# Tuning a nanobody's interface by mutation

The starting design was a 125-residue nanobody modelled against the strands and adjoining loops of its target, a pyridoxamine 5'-phosphate oxidase N-terminal domain-containing protein. Every structure and binding outcome here was computed, not measured.

Target sequence: MNEEIKKIIEENPLALATINKKGEPDIIAVASVKLKDNKIIITDNYMKTTIENIEYNPNISLVGWNKKMEGYNIRGIAEYFIKGAWIDYVKSIPENKDEPCKGAIVIEIKQYKKSK

Starting nanobody: QVQLQESGGGLVQAGGSLRLSCAASGRTFSGLERGWYRQAPGKEREFVATIDRKGDTAYADSVKGRFTISRDNAKNTVYLQMNSLKPEDTAVYYCAALALEWDEAAQPLQLIIYWGQGTQVTVSS

Co-folded model of the target and the binder:
């Protein structure tokens, strides 16, 4: 994982796409996303439908870009945690200081490609 | 599908001004960002300017203070006002639109850049 994708993921808002049981997409904006141990970590403060979708179908798409229109398309497999080390990690992130930190979405990256 | 068409290029003397236009057509949602890039012969395409949905702008250092990007949402058009032109500004200028679209093949969400065909700007000394 190179520094360019790490900066895009960590320094910019991202869009996360999930699929419900009917095959319909749901898209949300996510921020304060971290790259840790070669995984993408997203803090869940107020999500409901997105978590339900991940529990049904763990395949996700994630996109991010910077002010120069440099961006990445990312595919991965998501897992959701409400206890344990990953929830402790998201609660330790300074940007989450005053947030509920209801859970942690942990994404194993399957593919990423620079947008072109 | 989005189509981008540049216009307003041409030949101009150093110190002069030119205004480029980029009209978007087709089934278009407002793009996330619109921008301008340029490519001189034998060089890689380089960033010039962008404007996002909020109107926030970014510029390459080489054009700051001389170039201004703006947009007209009613016409779905982005402009690049180029002042104090220099011979090193000579290039083909491309407009670009960054969009989020559905990828039927593999991903439900895909970040795509649409490019125009380019318009030549030539600055003579």
């Amino acid at each position: 994982m190179n520094e360019e994708i790490k900066k895009i993921i960590e320094e910019n808002p991202l869009a996360l796409a999930t699929i419900n049981k009917k095959g319909e997409p749901d898209i949300i904006a996510v921020a304060s996303v971290k790259l840790k141990d070669n995984k993408i970590i997203i803090t869940d403060n107020y999500m409901k439908t997105t978590i339900e979708n991940i529990e049904y179908n763990p395949n996700i798409s994630l996109v991010g870009w910077n002010k120069k229109m440099e961006g990445y398309n990312i595919r991965g497999i998501a897992e959701y945690f409400i206890k344990g080390a990953w929830i402790d990690y998201v609660k330790s992130i300074p940007e989450n200081k005053d947030e509920p930190c209801k859970g942690a979405i942990v994404i194993e990256i399957k593919q990423y490609k620079k947008s072109k | 599908q989005v189509q981008l068409q540049e216009s307003g290029g041409g030949l101009v003397q150093a110190g002069g001004s030119l205004r480029l236009s980029c009209a978007a057509s087709g089934r278009t949602f407002s793009g996330l960002e619109r921008g301008w890039y340029r490519q001189a012969p034998g060089k890689e395409r380089e960033f010039v300017a962008t404007i996002d949905r909020k109107g926030d702008t970014a510029y390459a250092d080489s054009v700051k203070g001389r170039f201004t990007i703006s947009r007209d949402n009613a016409k779905n058009t982005v402009y690049l006002q180029m002042n104090s032109l220099k011979p090193e500004d000579t290039a083909v200028y491309y407009c670009a639109a960054l969009a989020l679209e559905w990828d039927e093949a593999a991903q439900p969400l895909q970040l795509i850049i649409y490019w125009g065909q380019g318009t030549q700007v030539t600055v003579s000394s």

Numbering runs sequentially along each chain, not by an antibody scheme. The nanobody's CDR3 loop lay across a largely nonpolar surface: W102 on target P25 and I27, L109 on target A15, A17, I27 and V63, and L111 on target V63, W65, G71 and S115. Binder L32 and L98 also met target W65, while binder E33, Y37, F47 and T50 gathered around target K67, K68 and M69. This design was the first lead.

## Trial 1: Q107→Y

With Q107→Y, predicted binding suffered. The CDR3 glutamine had rested against target R75, whereas the tyrosine variant could not be placed reliably on the target. A bulky ring may fit poorly here.

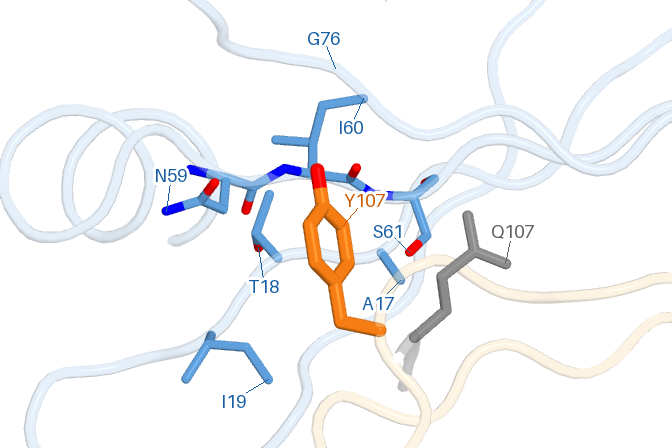
Q107→Y overlaid on the earlier pose near target I19 and S61, with the old side chain gray, the new one orange and target residues blue. Only one of the repeated predictions is pictured each time, with dashes for its possible hydrogen bonds; the text follows the consensus of the predictions, so the two can differ.

## Trial 2: R34→K, L100→Y and L111→G

For the variant carrying R34→K, L100→Y and L111→G, modelled binding deteriorated, and no dependable pose emerged. R34 in CDR1 had only grazed target M69, but both CDR3 leucines had lain against target V63. Removing the L111 side chain is a plausible cause, although the mutations were not tested separately.

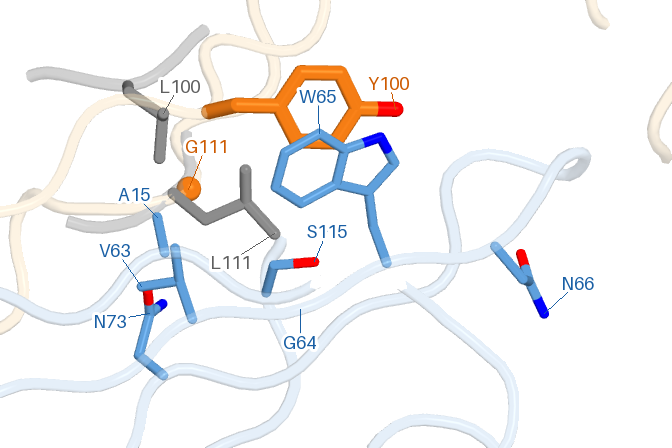
L111→G and L100→Y overlaid on the earlier pose near target A15, V63 and W65.

## Trial 3: E33→L

The change was E33→L, and the predicted hold on the target was tighter. This CDR1 glutamate had contacted target M69; leucine reached target K67 as well. Binder A58 also gained contact with target K67, and binder A96 and I113 with target M69. Leucine probably suits the nonpolar methionine and the hydrocarbon stem of the lysine. The variant became the current lead.

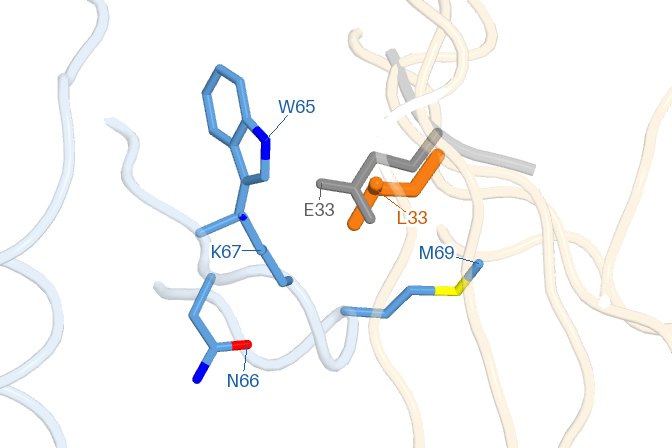
E33→L beside target W65, K67 and M69.

## Trial 4: I113→V

Computed affinity after I113→V stood below that of the current lead. The CDR3 isoleucine had spanned target M69 and K116, while valine kept only the latter. One carbon shorter, it apparently could not bridge the two.

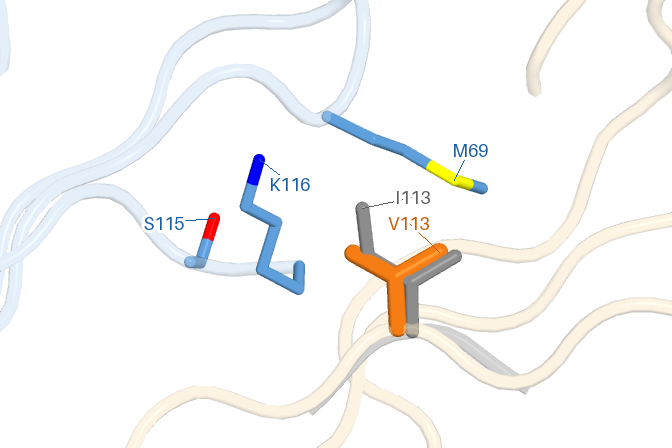
I113→V beside target M69, S115 and K116.

## Trial 5: L111→V

As for L111→V, binding was predicted to suffer. Valine retained contact with target V63 and W65 and the backbone hydrogen bond to target N73, even adding one to target S115, but lost target G71. Leucine's reach seems to have mattered more than the extra bond.

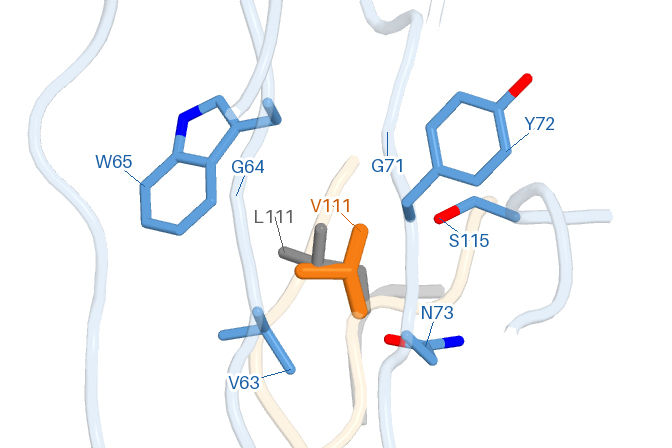
L111→V among target V63, W65, G71, N73 and S115.

## Trial 6: L33→D, A58→D and L111→V

For the combination of L33→D, A58→D and L111→V, predicted binding deteriorated sharply, leaving no credible pose. L33 and CDR2 residue A58 had both leaned on target K67, and L33 on target M69 too. The valine alone had cost less, so the aspartates probably added harm by putting charge into nonpolar contacts, despite the nearby lysine.

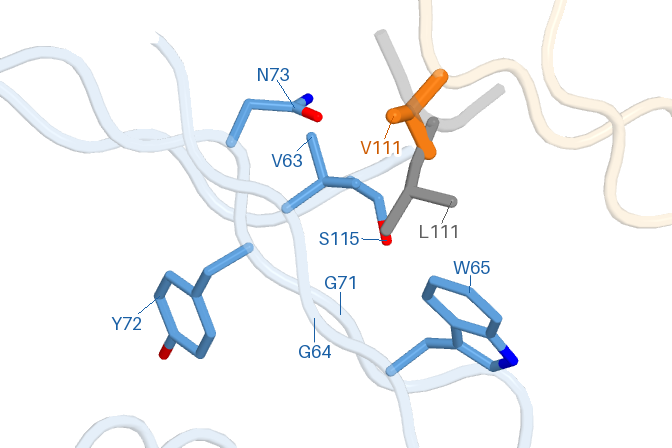
L111→V overlaid on the earlier pose near target V63, W65 and G71.

## Trial 7: R34→M

The mutation R34→M left the modelled hold neither appreciably tighter nor looser. Arginine and methionine both just brushed target M69, suggesting that this side chain contributed little. The current lead kept its arginine.

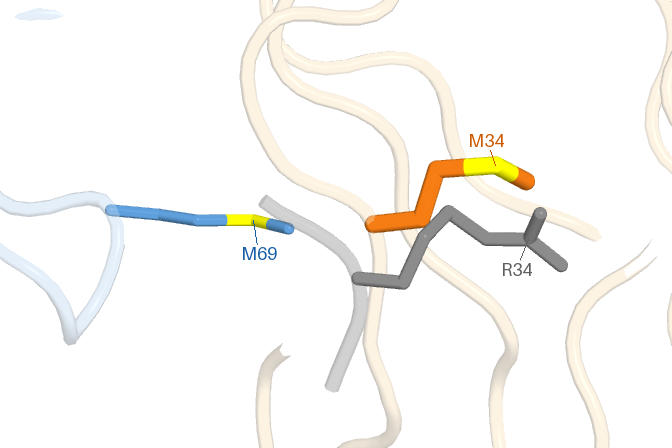
R34→M near target M69.

## Trial 8: Q107→T, Q110→V and I113→G

Predicted affinity after Q107→T, Q110→V and I113→G stood far below that of the current lead, and the variant's placement was uncertain. The glutamines had only skimmed target R75 and N73, respectively, while I113 had bridged target M69 and K116. Losing that bridge would fit trial 4, but the three effects cannot be separated.

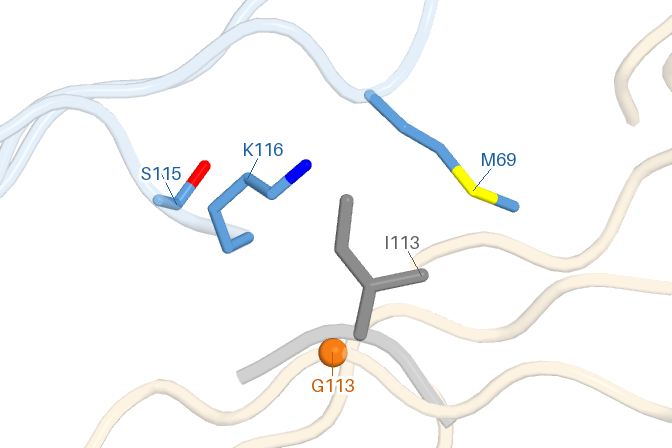
I113→G overlaid on the earlier pose near target M69 and K116.

## Trial 9: G35→Q, L98→P and L111→Y

With G35→Q, L98→P and L111→Y, computed binding suffered badly, and no reliable complex formed. G35 had scarcely met target M69, L98 had covered target W65 and M69, and L111 had sat against target V63, W65 and G71. Proline could have distorted CDR3, or either larger side chain could have caused crowding.

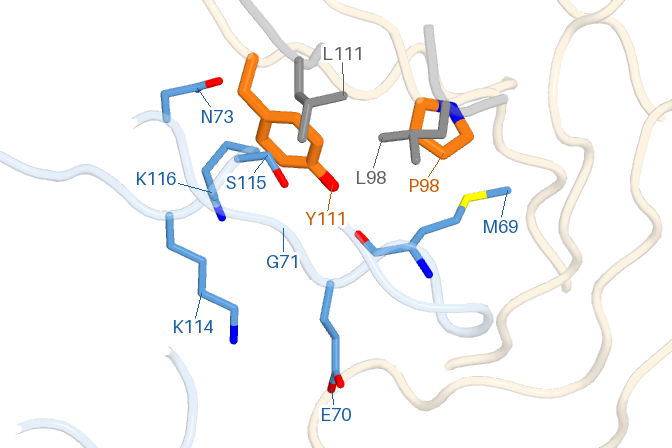
L111→Y and L98→P overlaid on the earlier pose near target M69, G71 and N73.

## Trial 10: Q107→N

For the Q107→N variant, predicted binding persisted essentially unchanged. Glutamine made only glancing contact with target R75 in the current lead, as did asparagine. A smaller amide was thus tolerated where tyrosine had not been, though it was not carried forward.

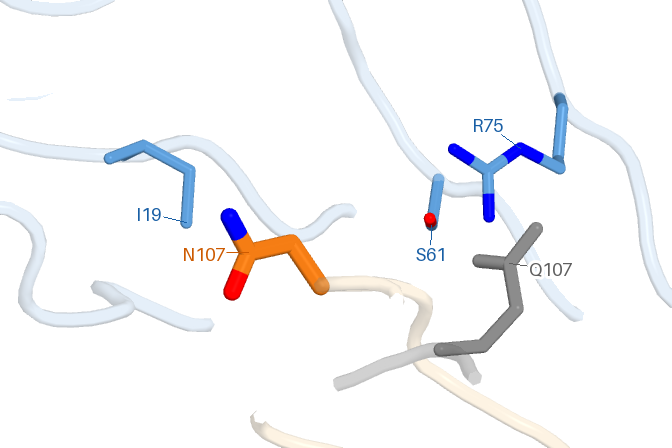
Q107→N near target I19, S61 and R75.

## Trial 11: G31→I

The change was G31→I, and the computed hold tightened. Neither residue at this CDR1 position touched the target consistently, so the contacts do not explain the gain. I31 joined L33 in the current lead.

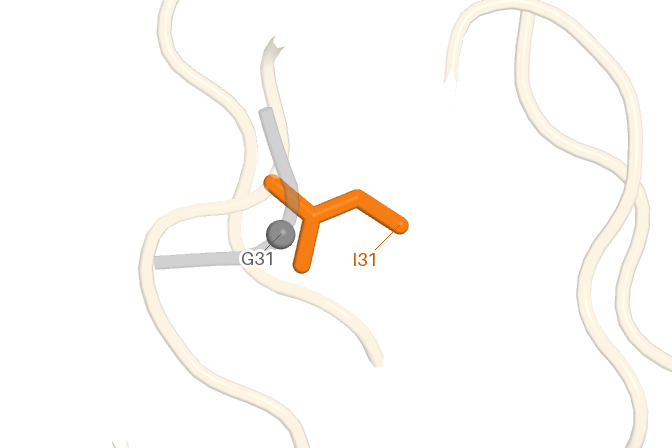
G31→I, with no target residue close enough to be drawn.

## Trial 12: A96→F, W102→V and L109→V

Expected affinity after A96→F, W102→V and L109→V fell far below that of the current lead, with no trustworthy pose. A96 had touched target M69, while W102 and L109 had covered the patch around target I27. Crowding at the first site or lost coverage at the second could be responsible.

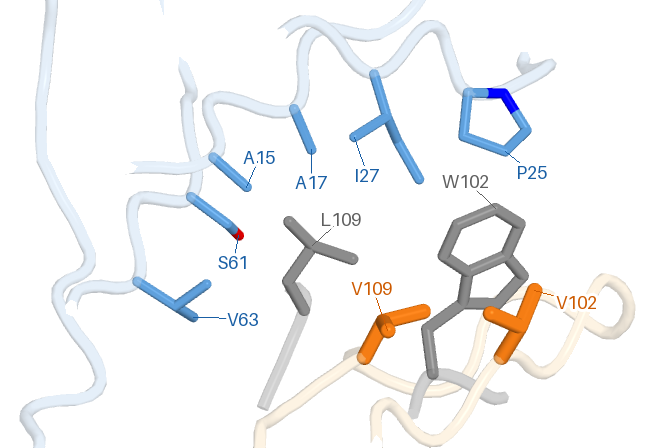
L109→V and W102→V overlaid on the earlier pose near target A17, P25, I27 and V63.

## Trial 13: L109→K

In the case of L109→K, predicted binding suffered severely. Leucine had nestled among target A15, A17, I27 and V63; of these, lysine kept only I27. A contact gained between binder L100 and target V63 did not compensate. This nonpolar patch probably offers nothing to repay the cost of burying a charge.

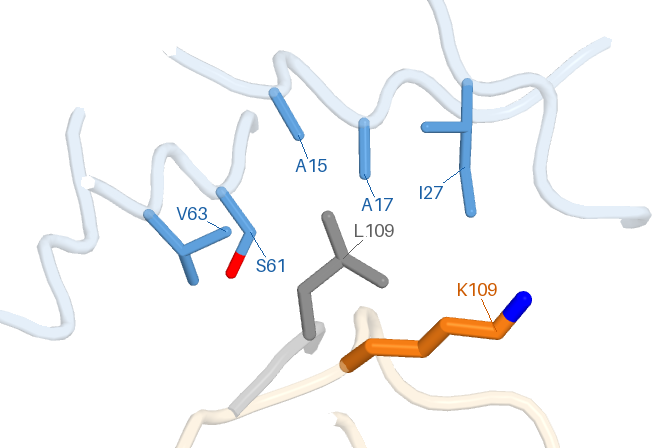
L109→K near target A15, A17, I27 and V63.

## Trial 14: W102→F

For the W102→F variant, modelled binding stayed about the same. Phenylalanine held on to target P25 but lost target I27, so a smaller aromatic ring seemed sufficient. The current lead retained tryptophan.

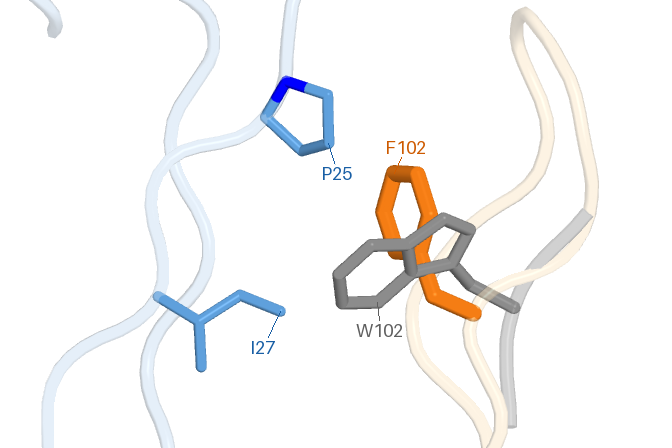
W102→F beside target P25 and I27.

## Trial 15: P108→Y

The mutation P108→Y made the predicted hold far tighter. The CDR3 proline had hardly reached target S61 and R75, whereas tyrosine lay against that arginine. Binder D52 also gained a salt bridge to target K67, and binder W102 reached target A17 and I19. Both the larger side chain and release from proline's backbone constraint may have helped. Y108 entered the current lead.

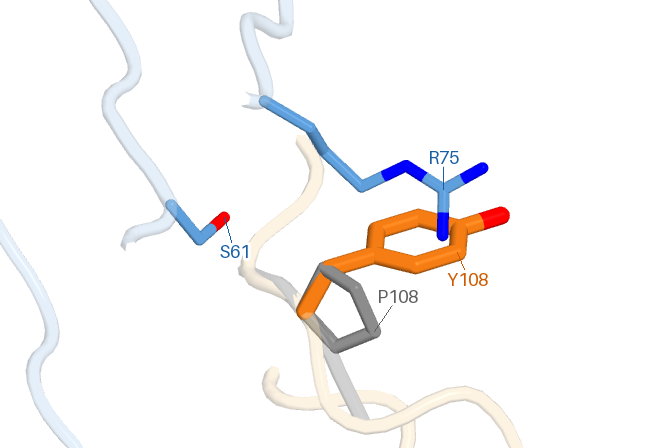
P108→Y beside target S61 and R75.

## Trial 16: L33→W

Computed affinity after L33→W stood far below that of the current lead. Tryptophan still contacted target K67 and M69, but binder D52 lost its salt bridge, and binder A96 and I113 lost target M69. New contacts from binder Y37 and L100, and a backbone hydrogen bond between binder A106 and target R75, did not make up the difference. The large ring probably displaced its neighbours.

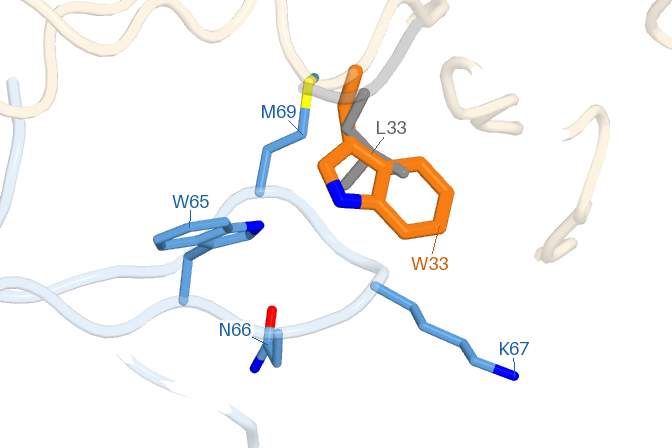
L33→W beside target W65, K67 and M69.

## Trial 17: A97→I

With A97→I, predicted binding was largely unaffected. Both side chains at this CDR3 position only grazed target M69, and a new contact between binder L109 and target S61 brought no evident benefit. Alanine stayed in the current lead.

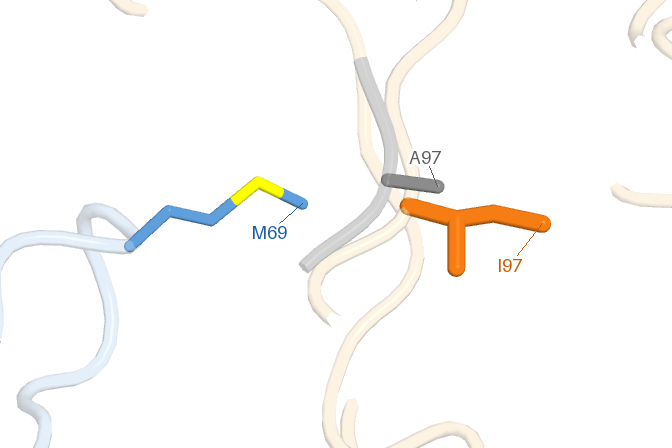
A97→I near target M69.

## Trial 18: L100→V, A106→D and Y108→M

For the variant with L100→V, A106→D and Y108→M, predicted binding improved. L100 had lightly touched target A15 and V63, and valine brushed only the latter. D106 made a backbone hydrogen bond to target R75, which alanine had merely skimmed, and M108 replaced tyrosine against the same arginine. A negative charge may suit that neighbourhood, but no single mutation can take the credit. All three were kept.

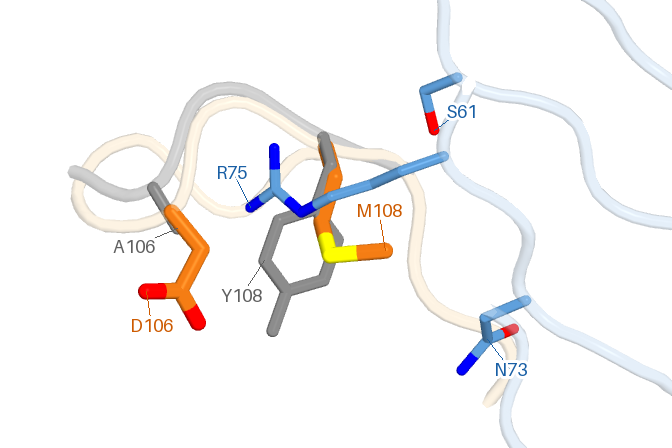
Y108→M and A106→D near target S61, N73 and R75.

## The resulting design

The variant from trial 18 was the best overall, with predicted binding far better than at the start. It carried G31→I, E33→L, L100→V, A106→D and P108→M, and its interface was modelled with confidence, although the binder's D52 salt bridge was no longer among the contacts.

Final nanobody: QVQLQESGGGLVQAGGSLRLSCAASGRTFSILLRGWYRQAPGKEREFVATIDRKGDTAYADSVKGRFTISRDNAKNTVYLQMNSLKPEDTAVYYCAALAVEWDEADQMLQLIIYWGQGTQVTVSS

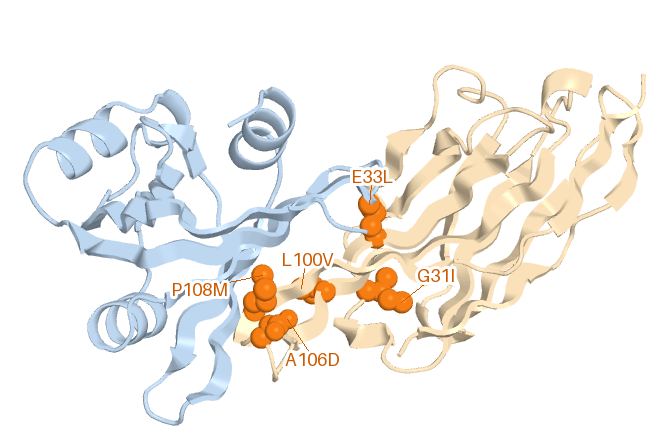
The final complex, with the target pale blue, the binder pale orange and side chains that differ from the start as orange spheres.

## What this target wants from a binder

The predictions favored well-fitted nonpolar side chains across the target's strands. Leucine suited binder 109, over target A15, A17, I27 and V63, and binder 111, over target V63, W65 and G71; both also made backbone hydrogen bonds in the final design. At binder 102, tryptophan and phenylalanine served about equally against target P25.

Around target K67 and M69, the models favored leucine at binder 33 and isoleucine at binder 113, alongside contacts from binder T50, A58, A96 and L98. Against target R75, they preferred tyrosine or methionine at binder 108 to proline, though methionine was tested only together with V100 and D106. Isoleucine at binder 31 helped without a steady contact.

The predictions argued against lysine at binder 109, an acidic or very bulky residue at 33, tyrosine at 107, and shorter side chains at 111 or 113. Nonpolar character alone was not enough: the favored side chains also had the size to suit their sites.